Nanobody designs against a DUF930 domain-containing protein

Target, a DUF930 domain-containing protein from Hyphomicrobiales: MIALSLLAPSLVPRSFADDARTRASLQRLDLQMRLEQVCDLEAMERIGHETSLYRPDRAKSDVISHPKHLGDILSASGAAFRSGGRWYALSFICKASADHLKVLTFDYRIGDVIPEAKWTDYGLWR

Starting nanobody, numbered sequentially along the chain: QVQLQESGGGLVQPGGSLRLSCAASGTHARLYSSGWYRQAPGKERELVASIDAFGSTKYAESVEGRFTISRDNVKNTLYLQMNSLKPEDTAMYYCRDRIYDSWGQGTQVTVSS

The two are predicted to dock like this:
């Protein structure tokens, strides 16, 4: 009896934006929403790789305040990410390619934990 | 688009100081991630100092402790304070904005031995 249902180990995308499934999902969005989504994905990847303290599993650019769209640049002073069941304030400047499928530059600063009492008002969840 | 204009270069003796300025202009001109680069004759352009959109700085090892990068977000101006200048600091100095990938025309710094 050979009941081995292991998946093929041959896929390892470098980032969410490079994954074919991720690209297809991004392409279904209008350019404004696409820019927000590709930048949120980059935030999670960068924070997870560049810090030892955080393992982000969600990021949102439109939390504490609305992000500013400047063409292919997203300026998010009121963003947030989730790590270890907590949400943290996040600021970032993100520039993407013209089709908004690839992040070209990304600067960020991690802020304080967002008090759980604020989560509902910010549209955040556990 | 951002237009960048450097100023403040010149001739200075070893041990002297100069302050370079880089003024940004254009529609909604704002410096984000930006920096100073230099190129001596016959050499590749190299990073001297950078400052990201949130004020985090980075310096080439050869200038650390002697040079200070700063940015005035009201005037949209990038600065490089250069102290304890050495003949090897002689180069054309360029301002760059990494977000718009814009460069200035350069300002010459010459440290006479």

All structures and outcomes here are computed predictions, and none has been checked by experiment.

1. Q: Does the F54I variant retain less predicted affinity than the starting nanobody, the first template? A: Yes, far less. In CDR2, F54 lies against target strand residues S91, F92, I93, D107, Y108 and R109, with a backbone hydrogen bond to R109. With isoleucine, the binder cannot be placed reliably, suggesting that a smaller, branched side chain cannot cover this patch as a flat ring does. F54 stays.

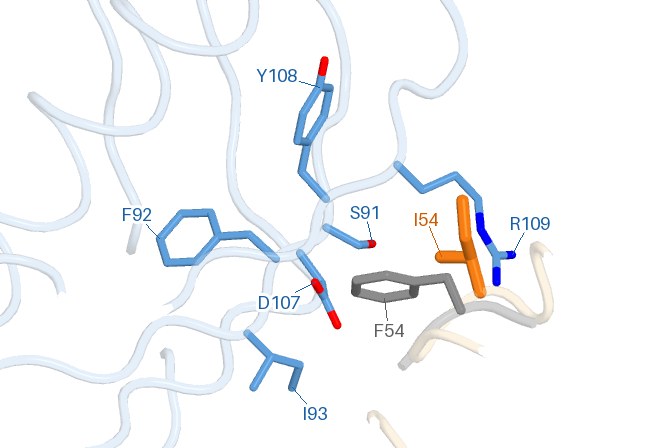
F54I overlaid on the template's pose near target S91, F92, Y108 and R109, with the old side chain gray, the new one orange and target residues blue. Here and below, any dashes link polar atoms that lie close in one sampled model; the description keeps to bonds found in a majority of the models.

2. Q: Could Y100N cost the binder some of its modelled grip? A: No, the predicted grip stays about as before. In CDR3, Y100 rests against target I73, whereas asparagine only grazes target K95. The ring's contact therefore seems to contribute little. The template keeps Y100.

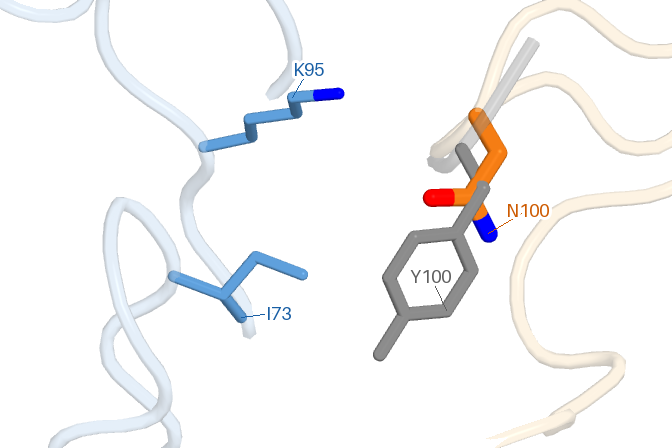
Y100N beside target I73 and K95.

3. Q: In which direction is Y32W+I99V predicted to shift affinity? A: Upward; computed affinity rises. In CDR1, Y32 touches target I93, and the larger tryptophan reaches L70 too. In CDR3, V99 keeps isoleucine's contact with target I73 and its backbone hydrogen bond to K95, and now also leans on K95. Binder R98 gains contact with target T105. Broader hydrophobic coverage may explain the gain, though neither replacement is tested alone. This design becomes the template.

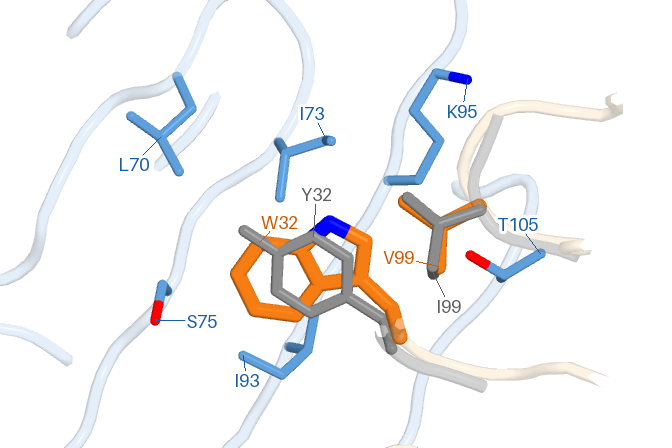
Y32W+I99V among target L70, I73, I93 and K95.

4. Q: Quick check on H28S+V99Y: gain, loss, or wash? A: A predicted gain. Neither histidine nor serine at CDR1 position 28 holds a lasting target contact. Y99 preserves valine's contacts with target I73 and K95, backbone hydrogen bond included, and extends to I93, C94, T105 and D107. It also hydrogen-bonds to the backbones of target I93 and D107 and to the D107 side chain, while binder W32 picks up target I73. A ring tipped with a hydroxyl suits this partly hydrophobic, partly polar surface, although its effect is not separated from that of H28S. Both replacements enter the template.

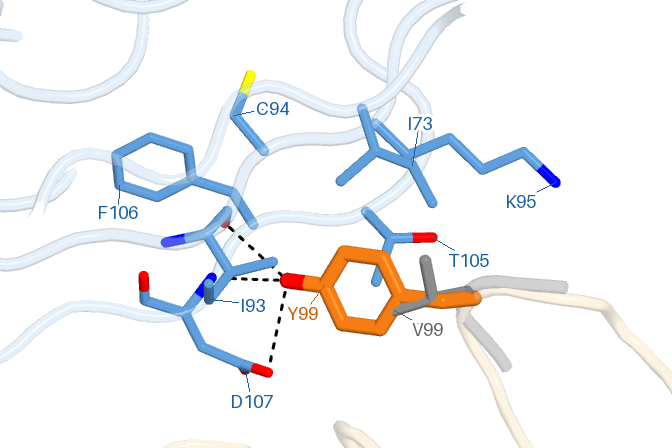
V99Y with target I73, I93, K95, T105 and D107.

5. Q: Is the R98N variant expected to retain less affinity than the template? A: No, it is predicted to retain about the same. In CDR3, R98 sits against target T105 and forms a salt bridge with D107, while asparagine merely brushes T105. The bridge appears dispensable, perhaps because pairing charges only just repays the cost of taking water away from them. R98 stays.

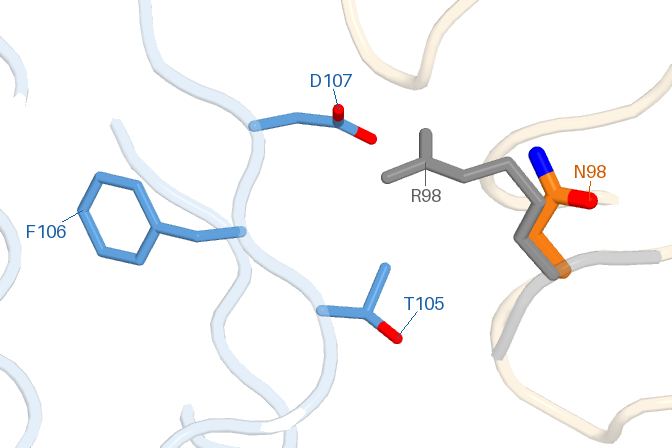
R98N near target T105, F106 and D107.

6. Q: Could F54W loosen the binder's predicted grip? A: No, the modelled grip tightens. Both rings at this CDR2 position meet target S91, F92, D107, Y108 and R109, so no new partner explains the gain. The broader indole may simply cover the same patch more fully. W54 joins the template.

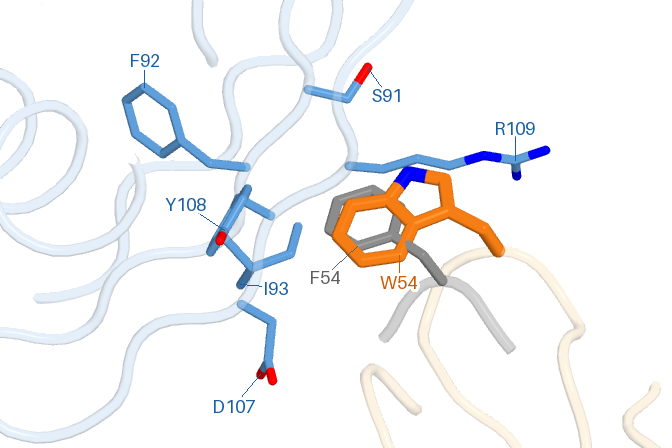
F54W against target S91, F92, D107, Y108 and R109.

7. Q: Which way is A53P expected to move affinity? A: Upward; predicted affinity rises. In the template, A53 of CDR2 only skims target I93, whereas proline settles against both I93 and D107. Its compact ring may fill a small gap, and its restricted backbone may steady the loop beside binder W54. P53 is carried forward.

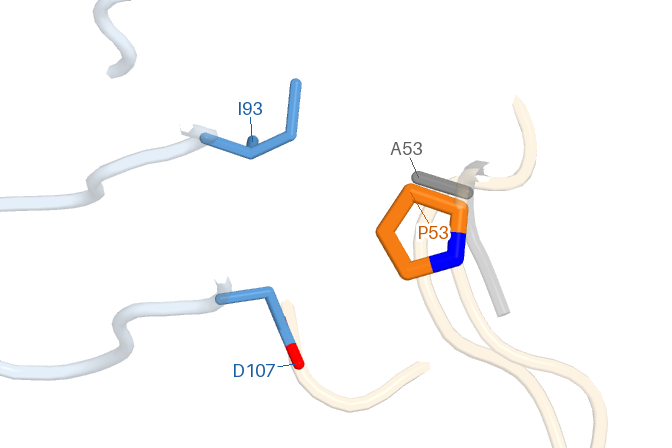
A53P beside target I93 and D107.

8. Q: Is S33N+P53Y a gain, a loss, or a wash? A: A large predicted loss. In the template, S33 of CDR1 lightly touches target D107, and P53 fits against target I93 and D107. The variant has no dependable bound arrangement. Tyrosine may be too large for proline's space and would release its backbone constraint, but the asparagine could also be responsible. Neither is kept.

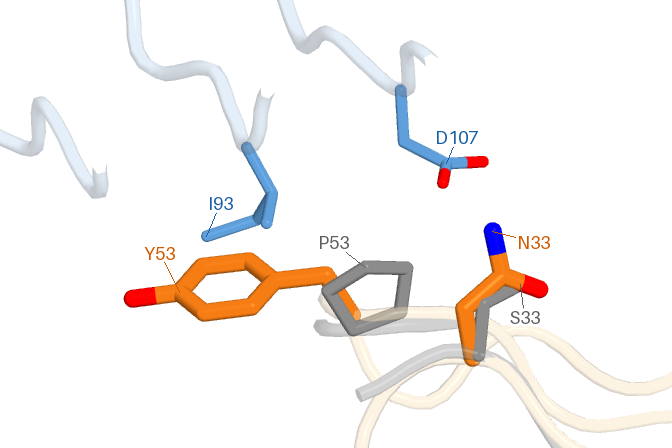
S33N+P53Y overlaid on the template's pose near target I93 and D107.

9. Q: Does the S33K+Y99R variant hold less computed affinity than the template? A: Yes, it is predicted to hold far less. S33 has only a glancing contact with target D107, but Y99 supplies a ring and a network of hydrogen bonds across the target's strands. Although both new side chains are positive and target D107 is negative, no convincing complex emerges. Losing the tyrosine is a plausible cause, as is crowding by lysine. The template is unchanged.

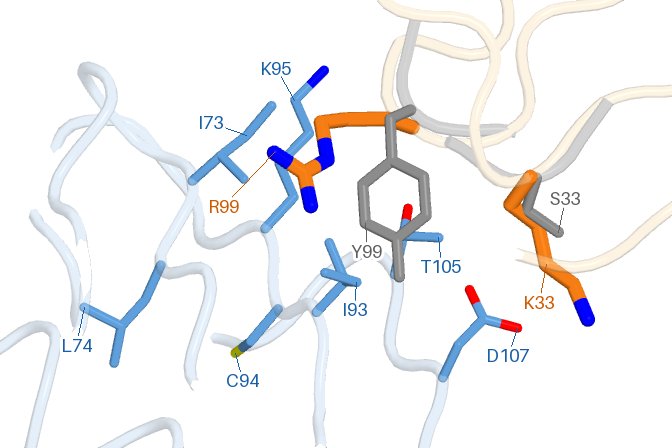
S33K+Y99R overlaid on the template's pose among target I73, I93, K95 and D107.

10. Q: Could W54G cost the binder some of its expected hold on the target? A: Yes, the predicted hold loosens sharply. Glycine removes the side chain that spans target S91, F92, D107, Y108 and R109, and the binder's placement becomes uncertain. Added loop flexibility may contribute, but together with F54I this suggests that the patch needs an aromatic ring. W54 stays.

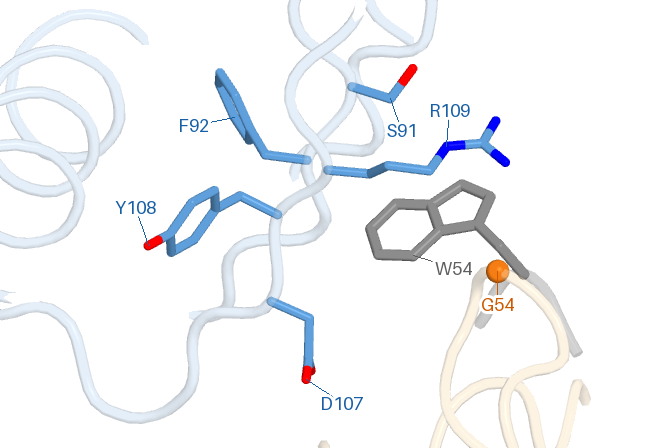
W54G overlaid on the template's pose by target S91, F92, Y108 and R109.

11. Q: In which direction does S33N+R98Y shift modelled affinity? A: Downward; predicted affinity drops steeply. The replacements remove the serine that grazes target D107 and the arginine that pairs with it and touches target T105. No trustworthy binding geometry is found. Larger or stiffer side chains may fit poorly here, but this design cannot say which replacement matters. Both are dropped.

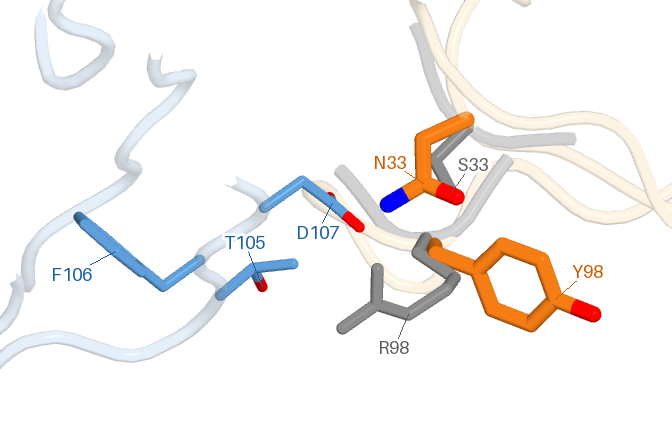
S33N+R98Y overlaid on the template's pose near target T105, F106 and D107.

12. Q: Quick check on S33G+D101I: gain, loss, or wash? A: A predicted loss. S33 brushes target D107, and D101 in CDR3 brushes target K95, while neither new residue keeps a steady contact. Such faint contacts explain little. Glycine might loosen CDR1, or isoleucine might forfeit a weak attraction to the target's lysine. The template stands.

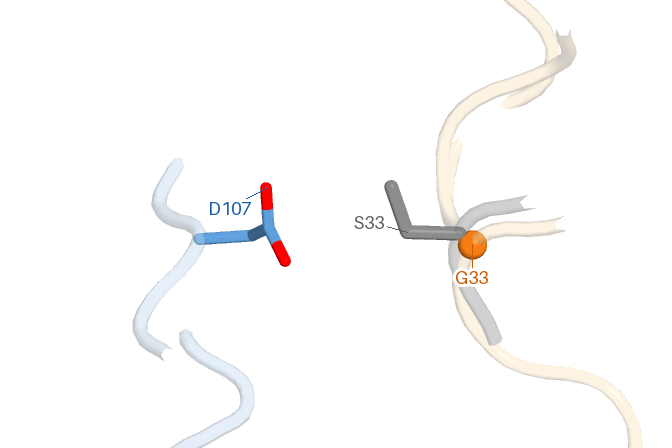
S33G beside target D107.

13. Q: Does the R98Y+D101T variant retain less predicted affinity than the template? A: Yes, far less. Y98 makes a backbone hydrogen bond to target T105 but lacks arginine's close fit against that residue and its salt bridge to target D107. T101 loses aspartate's slight touch on target K95. Since R98N gives up the same bridge harmlessly, its loss alone is an unlikely explanation. Neither replacement is adopted.

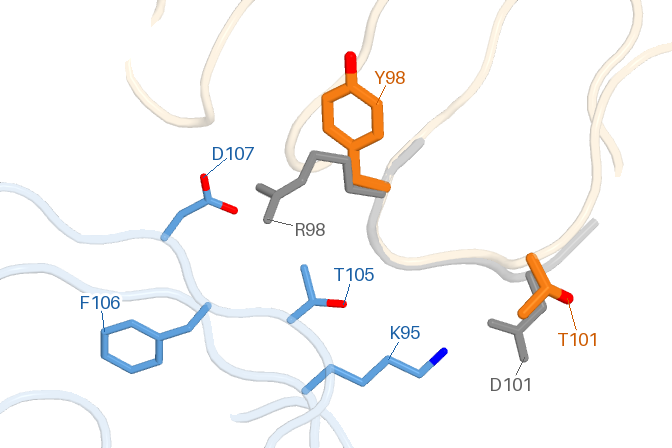
R98Y+D101T with target K95, T105 and D107.

14. Q: Could W54F cost the binder some of its computed grip? A: No, the predicted grip is about the same. Phenylalanine loses contact with target F92 but still covers S91, D107, Y108 and R109. Tryptophan's advantage in design 6 thus does not reappear, possibly because the neighbouring binder residue is now proline. The template keeps W54.

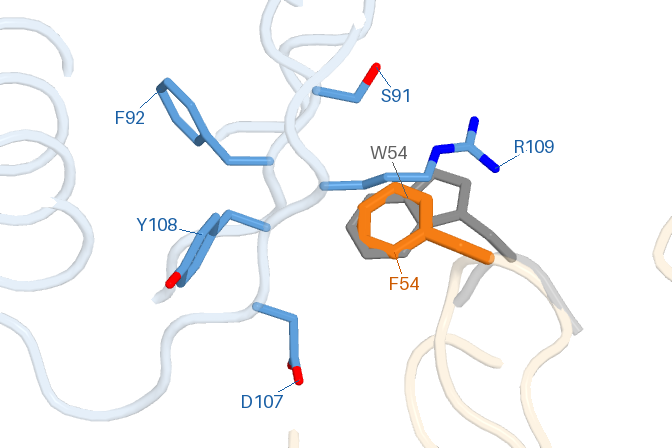
W54F against target S91, F92, D107, Y108 and R109.

15. Q: Which way is R98Y alone predicted to move affinity? A: Downward; computed affinity falls a long way. Where R98 meets target T105 and D107, tyrosine leaves the binder without a credible bound position. As the small asparagine is tolerated, the rigid, bulky ring is the likely problem. This replacement could by itself account for the losses in designs 11 and 13. R98 stays.

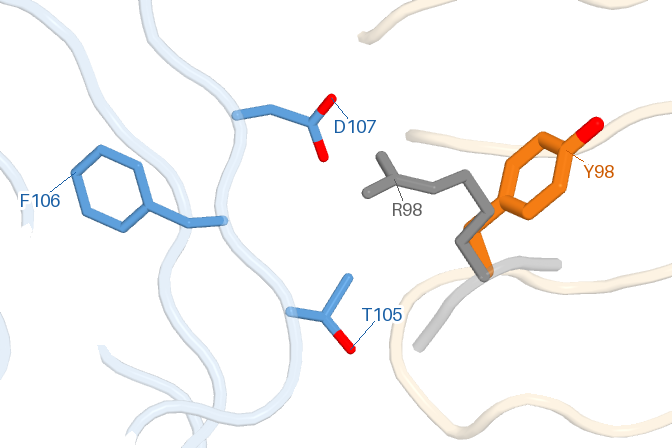
R98Y overlaid on the template's pose beside target T105, F106 and D107.

16. Q: Is W32F+W54F a gain, a loss, or a wash? A: A predicted loss. F32 keeps tryptophan's contacts with target L70, I73 and I93 but no longer reaches S75, while F54 meets the same target residues as W54. Because W54F alone makes little difference, the smaller ring at position 32 is the probable cause. The template is unchanged.

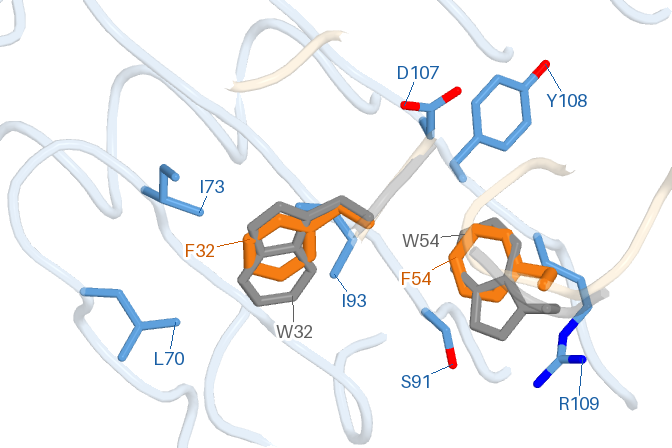
W32F+W54F among target L70, I73, S91, I93 and Y108.

The best design carries H28S+Y32W+A53P+F54W+I99Y. Its interface is modelled with confidence, and it is predicted to bind far better than the starting nanobody.

Its sequence: QVQLQESGGGLVQPGGSLRLSCAASGTSARLWSSGWYRQAPGKERELVASIDPWGSTKYAESVEGRFTISRDNVKNTLYLQMNSLKPEDTAMYYCRDRYYDSWGQGTQVTVSS

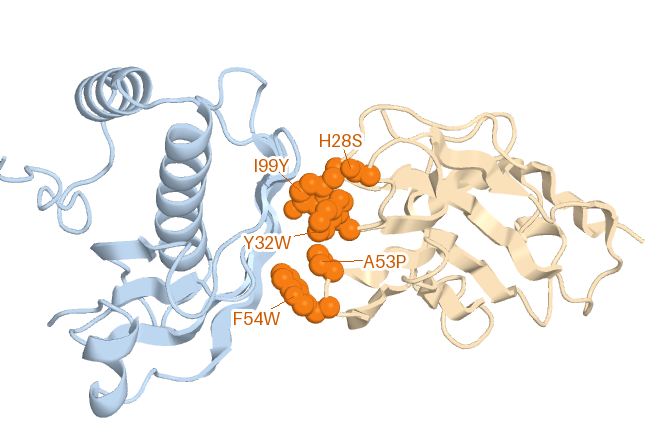
The whole final complex, with the target pale blue, the binder pale orange and the side chains that differ from the start as orange spheres.

The predictions favor a binder that lays aromatic side chains across the target's strands from all three CDRs. At binder position 32, they prefer tryptophan, which covers the target's hydrophobic L70, I73 and I93 and reaches S75. Position 54 takes tryptophan or phenylalanine over the patch around target S91 and Y108, with a compact proline beside it at 53. At position 99, they favor tyrosine, which combines broad contact with hydrogen bonds to target I93, K95 and D107.

Binder position 98 accepts arginine or asparagine, so its salt bridge looks optional, as does the ring at position 100. The predictions argue against isoleucine or glycine at 54 and tyrosine at 98. They also suggest caution with tyrosine at 53, arginine at 99 and replacements of binder S33 or D101, although these appear only in pairs and their individual costs remain unknown.